# Side-chain changes in a minibinder against an ERCC4 domain-containing protein

The target was an ERCC4 domain-containing protein from Desulfovibrionaceae.

Target sequence: MKIIVDSREQRPFDFEGYDAQVVKGALTAGDYSLAGLESLVAVERKELCDLVACLGRERDRFERELERLRGYEAAAVVIESPMAALELGEFRSALNPKAAYESVVAFMCRYRLTFYFAQDRRGAERFTFSFLRHYQRTIERRYQAVTKKAAA

Starting binder sequence: DEASENIVDGLEILIESLEKAIKDEDKFKQLYRFIAQGIRFLLYNFDDEEGAEKVIKVAEKFKERFPDTSDIKEVLEELEEIFEKYKKQ

Computed backbone of the complex, before any changes:
Amino acid sequence: MKIIVDSREQRPFDFEGYDAQVVKGALTAGDYSLAGLESLVAVERKELCDLVACLGRERDRFERELERLRGYEAAAVVIESPMAALELGEFRSALNPKAAYESVVAFMCRYRLTFYFAQDRRGAERFTFSFLRHYQRTIERRYQAVTKKAAA
Amino acid sequence: DEASENIVDGLEILIESLEKAIKDEDKFKQLYRFIAQGIRFLLYNFDDEEGAEKVIKVAEKFKERFPDTSDIKEVLEELEEIFEKYKKQ
């Protein structure tokens, strides 16, 4: 599997121990995608502090990004934090934790996007790999289904 | 690998089906886009030189049969760029 990492990602996952080849590239949206499927699948990575900024002062910019991701066949936002950290206000900001939680849930509904709280960086890497792998399998099965139908 | 070869075979069948659909503009555009996406995916994701040659042959067959449609021009330009990179260093 050939994973594209956006060239602007300062601390990218290396996917060490995963059956993946990592290549740098420019992505229109998100931080990770697949080679040859860059317009169809994306994973956006957030640390908790970045998410909190996106729910507050950077909200308009973040919602424009979510609108772009909604146009993808498959997209997710992965957070390097447990959900409990957001709910308990374990971040540096005056943002109300309950309002932050409700904003995330509202965005999942409005933009039809998964926001996955992956506990930590290692969990976020695992989710990103698995999400991209399952999407690639879905694509491969679509073309294989054509071959089987034609043979019938 | 085996999965890539099955996709190549599927794409060849779809190219033949596209010729039959030429009079139905909506069906033609949908199949065309699906074929172009499949070729692009294979060009970036095959795992040996033999597989690459098969994908390039499918792409050339597709380009030869459908050379000048406005909807495909961008895809053909991208395929040509990828194809040139595959021609030897």

All structures and effects on binding described here were computed, not measured.

## p.Asn45Phe

Asn45, in the binder's second helix, hydrogen-bonded to the backbone of target Ala35. With phenylalanine there, the candidate came out behind the starting design in the prediction and was discarded. It had no reliable binding pose, perhaps because a bulky ring could not replace the amide's hydrogen bond.

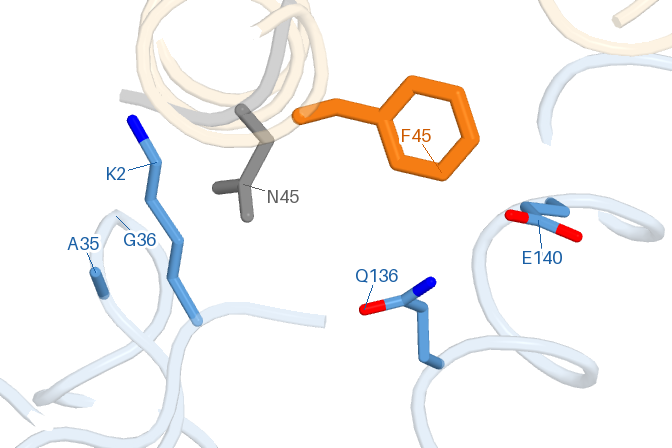
Close-up of p.Asn45Phe near target Lys2, Ala35 and Gln136, with the old side chain gray, the new one orange and target residues blue. The close-ups each come from a single predicted structure, whose polar contacts are dashed; a bond that most other predictions lack is treated as absent in the text.

## p.Phe34Glu

Binder Phe34, also in helix 2, lay against target Arg142 and Tyr143 and made a backbone hydrogen bond with the latter. The predicted effect of glutamate was negative, so the starting design remained the parent. The candidate could not be placed with confidence. Hydrophobic cover probably mattered more here than a charge complementary to the arginine.

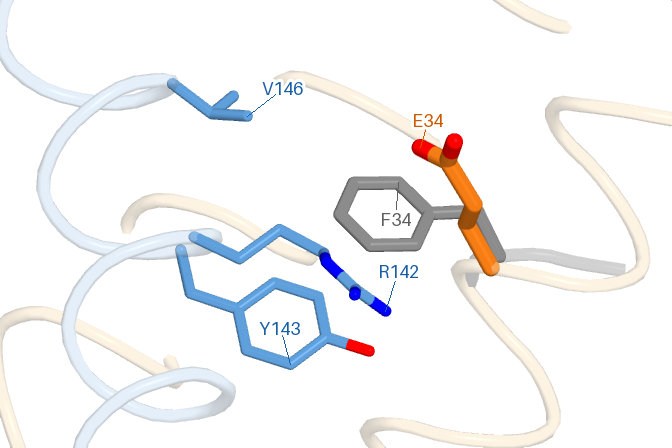
The p.Phe34Glu change beside target Arg142, Tyr143 and Val146.

## p.Leu14Trp and p.Phe34Trp

Tryptophan replaced both Phe34 and the binder's helix 1 residue Leu14, which touched target Val146. The modelled interface deteriorated, and the pair was dropped. No clear pose emerged; two large rings may have crowded the target helix, although either could have been responsible.

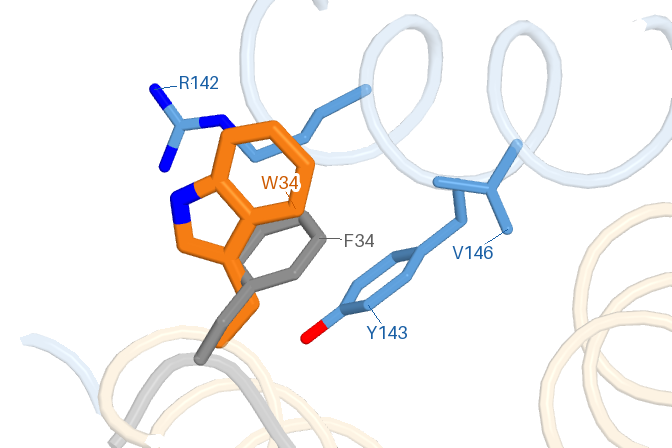
The p.Phe34Trp change with target Arg142, Tyr143 and Val146.

## p.Asn6Leu and p.Ile7Met

In binder helix 1, Asn6 only grazed target Gln144 and Thr147, while Ile7 rested on target Glu140 and Tyr143. This candidate came out ahead in the prediction and became the parent.

Leu6 packed against Gln144 and formed a backbone hydrogen bond with Thr147, and Met7 kept the isoleucine's partners. Binder Ala3 gained a backbone hydrogen bond with target Gln144 and binder Asp9 reached Thr147, while binder Ile13 left target Ala150. Closer seating of the start of the helix may explain the gain, which could not be assigned to either change alone.

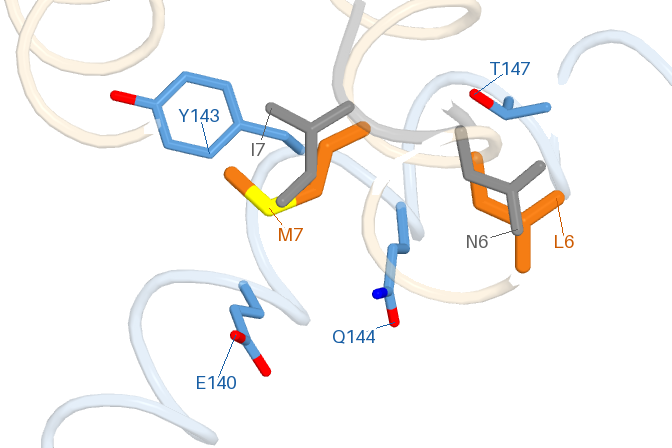
The p.Asn6Leu and p.Ile7Met changes facing target Glu140, Tyr143, Gln144 and Thr147.

## p.Ala3Thr

Near the binder's amino terminus, Ala3 had its backbone hydrogen bond with target Gln144. Threonine left the prediction essentially unchanged and was not kept. It touched target Glu140 instead, apparently exchanging one peripheral contact for another of similar worth.

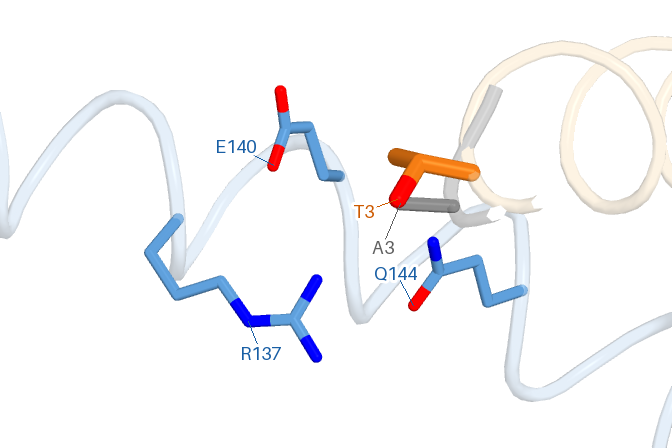
The p.Ala3Thr change near target Arg137, Glu140 and Gln144.

## p.Gln37Pro and p.Arg40Leu

In binder helix 2, Gln37 contacted target Leu40. Binder Arg40 lay against target Gly36, hydrogen-bonded to its backbone and formed a salt bridge with target Glu38. Together, the changes were expected to reduce affinity greatly and were rejected. The pose became uncertain. Proline may have distorted the helix, and leucine could supply neither of the arginine's polar interactions.

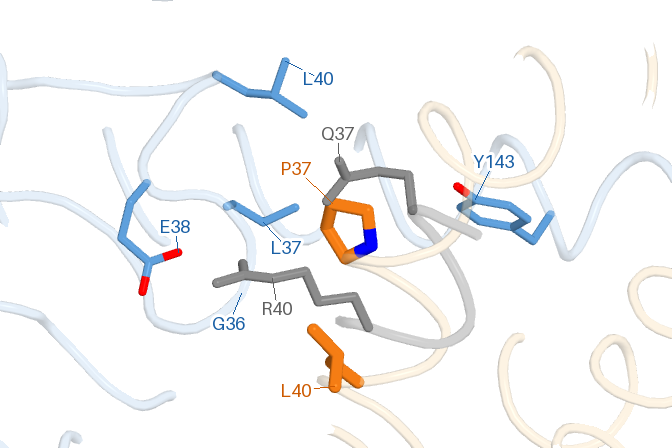
The p.Gln37Pro and p.Arg40Leu candidate laid onto the parent's pose, with target Gly36, Glu38 and Leu40.

## p.Gly10Ala

Gly10, in binder helix 1, offered only a backbone hydrogen bond with target Thr147. The modelled interface improved with alanine, and this candidate became the parent.

Ala10 retained the bond and added packing against target Tyr143 and Val146. Binder Ile13 regained target Ala150, although the Ala3 hydrogen bond, the Asp9 contact and a contact between binder Phe41 and target Glu140 disappeared. The methyl group probably filled a small hydrophobic gap, and alanine also favors a helix more than glycine does.

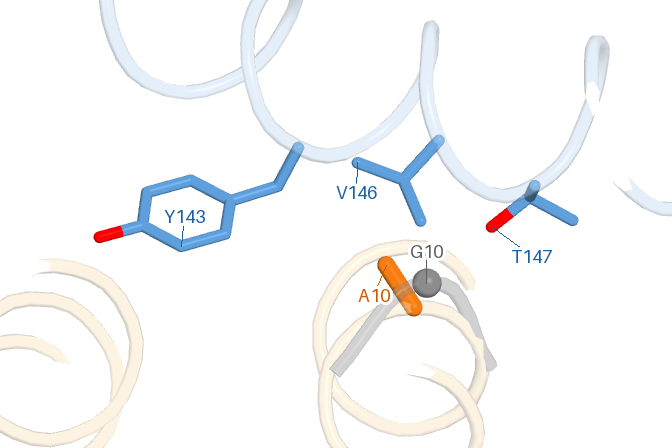
The p.Gly10Ala change facing target Tyr143, Val146 and Thr147.

## p.Ala3Thr and p.Gly38Ala

Binder Ala3 now merely brushed target Glu140 and Gln144, while Gly38 in helix 2 made a backbone hydrogen bond with target Tyr143. The predicted effect was strongly negative, and the parent stood. No dependable pose was found. Since Thr3 had been neutral in an earlier parent, suspicion fell on Ala38, whose methyl group may have intruded on the tyrosine's space.

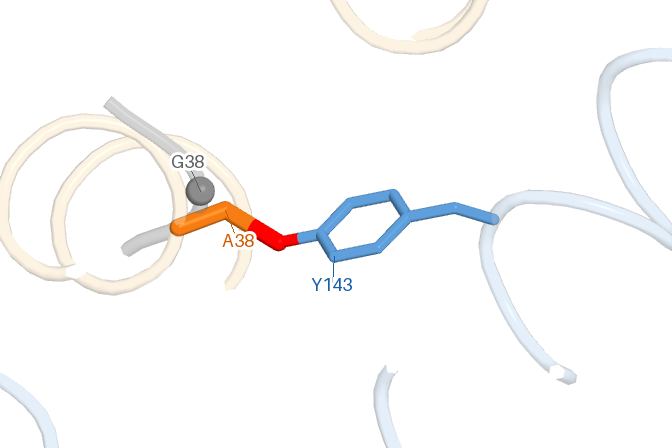
The p.Gly38Ala change next to target Tyr143.

## p.Leu14Trp and p.Arg40Lys

Binder Leu14 by now touched both target Tyr143 and Val146, and binder Arg40 still engaged target Gly36 and Glu38. The candidate fell far behind in the prediction and was set aside. Its placement was unresolved. Tryptophan may again have been too large, though lysine, with the charge of arginine but fewer hydrogen-bond donors, could also have contributed.

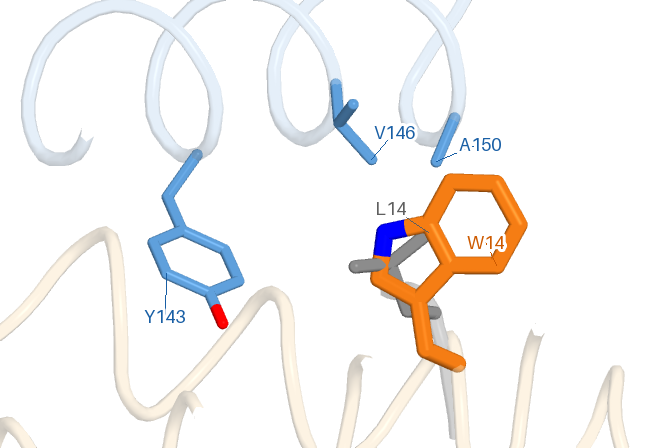
The p.Leu14Trp change with target Tyr143, Val146 and Ala150.

## p.Leu6Pro and p.Leu14Arg

Both leucines belonged to binder helix 1, with Leu6 against target Gln144 and Leu14 against target Tyr143 and Val146. The modelled interface deteriorated sharply, so neither change was retained. There was no trustworthy pose. Proline could have disrupted the helix, while arginine brought a positive charge to a hydrophobic patch near target Arg142.

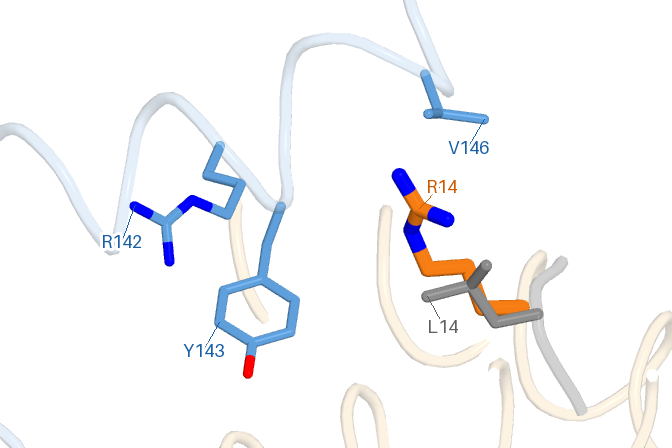
The p.Leu14Arg change near target Arg142, Tyr143 and Val146.

## p.Ile15Val and p.Tyr44Ala

Ile15 in binder helix 1 had no lasting target contact. Tyr44 in helix 2 covered target Ala35 and Gly36 and made a backbone hydrogen bond with target Lys2. The candidate came out about level in the prediction, and the parent was kept.

Val15 stayed clear of the target, and Ala44 preserved the Lys2 and Ala35 contacts but not Gly36. Binder Arg40 lost its hydrogen bond and salt bridge. Those interactions and the tyrosine ring therefore seemed dispensable in this setting.

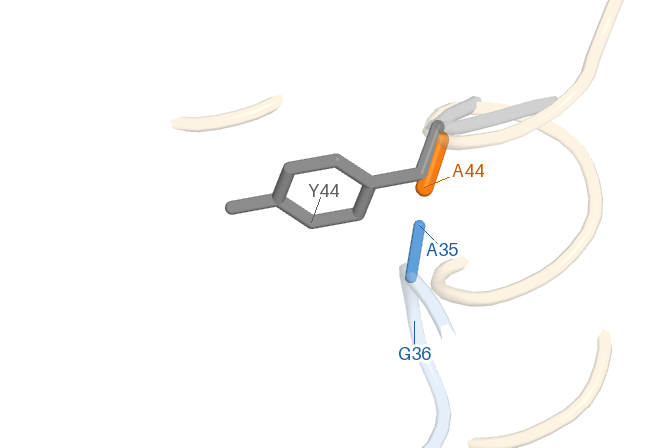
The p.Tyr44Ala change beside target Ala35 and Gly36.

## p.Gln37Ile and p.Gly38Ile

Isoleucine replaced binder Gln37, which touched target Leu40, and binder Gly38, whose backbone bonded with target Tyr143. A large reduction in affinity was expected, and the candidate was rejected.

Ile37 still met Leu40, while Ile38 packed on Tyr143 without the hydrogen bond. Binder Met7 gained a backbone bond with Tyr143 and binder Phe34 reached target Val146, but binder Leu6, Met7 and Ala10 lost target Gln144, Glu140 and Val146, respectively. Bulk at position 38 may have shifted the helices, consistent with the Ala38 candidate, although neither change was isolated.

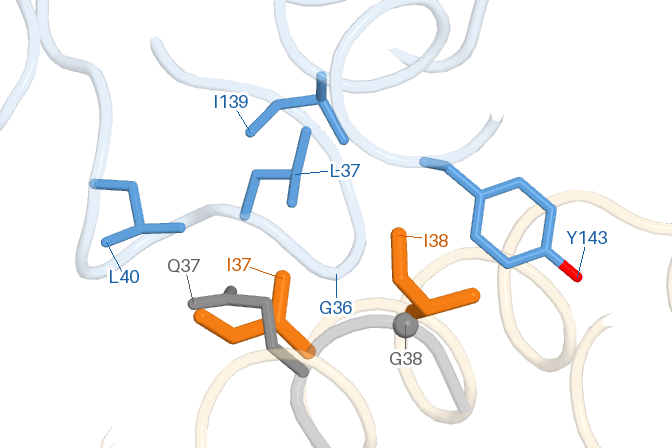
The p.Gln37Ile and p.Gly38Ile changes near target Leu37, Leu40, Ile139 and Tyr143.

## p.Leu14Met and p.Phe34Glu

Binder Leu14 and Phe34 shared target Tyr143, and also touched target Val146 and Arg142, respectively. The predicted effect was negative, and the pair was not adopted.

Met14 kept both contacts, and binder Gln37 gained one with target Leu37. Glu34 retained the backbone hydrogen bond but lost the ring's packing. That loss was the likelier cause, since glutamate had also been unfavorable alone.

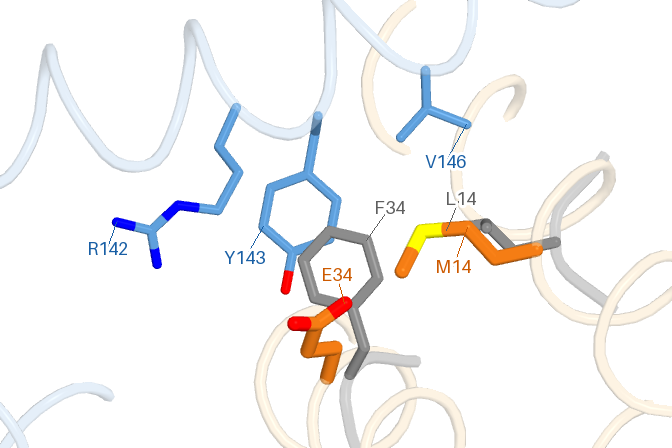
The p.Leu14Met and p.Phe34Glu changes with target Arg142, Tyr143 and Val146.

## p.Phe41Leu and p.Asp47Glu

Phe41 in binder helix 2 rested on target Leu37 and Gln136, whereas Asp47 in the following loop made no steady contact. These changes were expected to enhance affinity, and the candidate became the parent.

Leu41 kept only Leu37, and Glu47 formed a salt bridge with target Lys2. Binder Gln37 gained packing on target Leu37 and a hydrogen bond to target Tyr143, and binder Ile13 moved from target Ala150 to Thr147. Binder Met7 lost target Glu140, and binder Arg40 lost its hydrogen bond. Glutamate's extra methylene plausibly brought the charge within reach, while the smaller leucine may have let helix 2 settle; their shares were unknown.

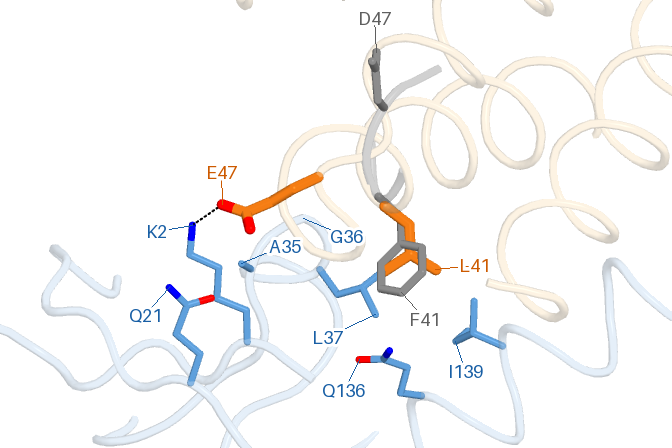
The p.Phe41Leu and p.Asp47Glu changes near target Lys2, Leu37 and Gln136.

## p.Gln37Thr

Binder Gln37 now touched target Leu37, Leu40 and Ile139 and hydrogen-bonded to target Tyr143. Threonine came out ahead in the prediction and was carried forward. Of those partners it kept only Leu40. Binder Arg40 gained packing on target Gly36, and binder Leu6 lost target Gln144. The contacts did not explain the improvement.

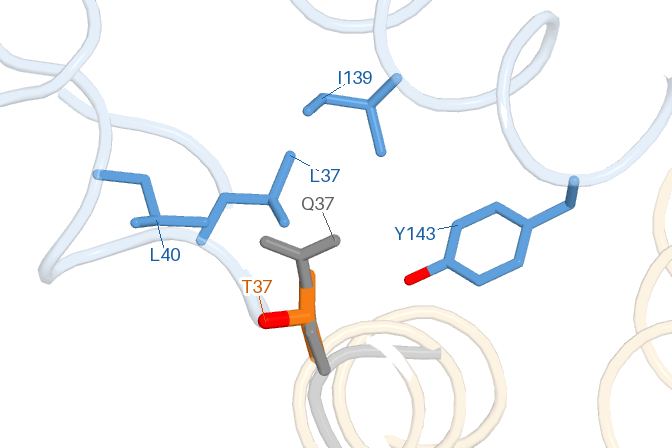
The p.Gln37Thr change with target Leu37, Leu40, Ile139 and Tyr143.

## p.Asp9Lys and p.Phe34Met

Asp9 in binder helix 1 only skimmed target Thr147, while binder Phe34 still lay against target Arg142 and Tyr143. The modelled interface was neither appreciably better nor worse, so the parent remained.

Lys9 packed on Thr147 and Met34 reproduced the phenylalanine's contacts, while binder Asn45 lost its packing on target Lys2. Position 34 apparently needed a hydrophobic side chain, but not necessarily an aromatic one.

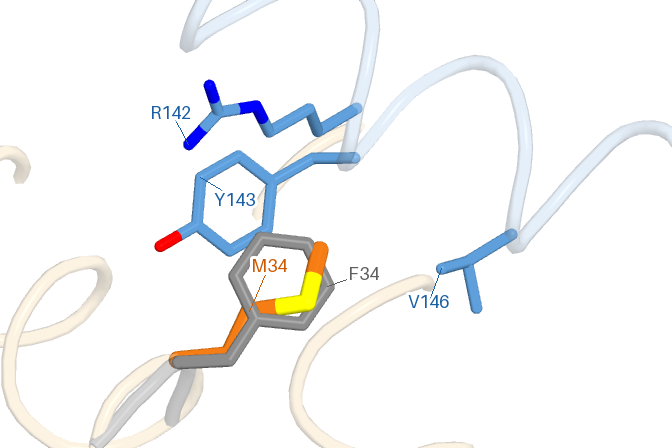
The p.Phe34Met change beside target Arg142, Tyr143 and Val146.

## What the predictions favored

The best design combined p.Asn6Leu, p.Ile7Met, p.Gly10Ala, p.Gln37Thr, p.Phe41Leu and p.Asp47Glu. It came out far ahead of the starting design in the prediction, with a confidently modelled interface.

Final binder sequence: DEASELMVDALEILIESLEKAIKDEDKFKQLYRFIATGIRLLLYNFEDEEGAEKVIKVAEKFKERFPDTSDIKEVLEELEEIFEKYKKQ

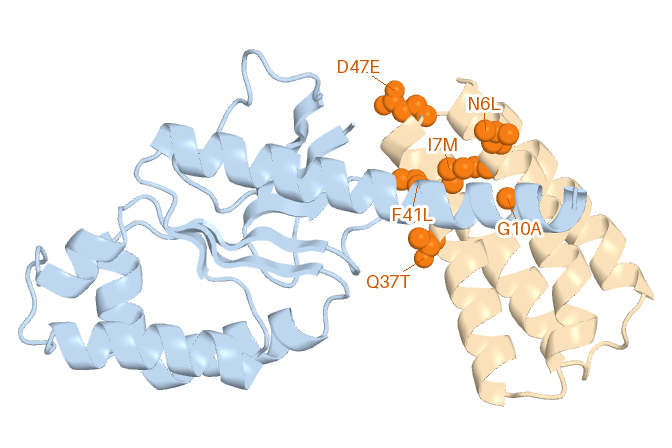
The final complex, with the target pale blue, the binder pale orange and side chains that differ from the start as orange spheres.

The predictions favored a close hydrophobic fit around target Tyr143, supplied by binder Met7, Ala10, Leu11, Leu14 and Phe34, with Ala10, Ile13 and Leu14 covering target Val146. Binder position 10 preferred alanine to glycine, position 34 suited phenylalanine or methionine, and position 38 appeared to need glycine.

Along the target's loop, the favored binder placed compact Thr37 against target Leu40 and Leu41 against target Leu37, with Arg40 and the more replaceable Tyr44 over target Gly36. Polar groups completed the edge: binder Asn45 hydrogen-bonded to target Gln136 and the backbones of target Lys2 and Ala35, and binder Glu47 paired with Lys2.

The predictions argued against glutamate at binder position 34 and phenylalanine at 45. On the weaker evidence of paired changes, they also disfavored helical prolines, tryptophan or arginine at 14, and added bulk at 38.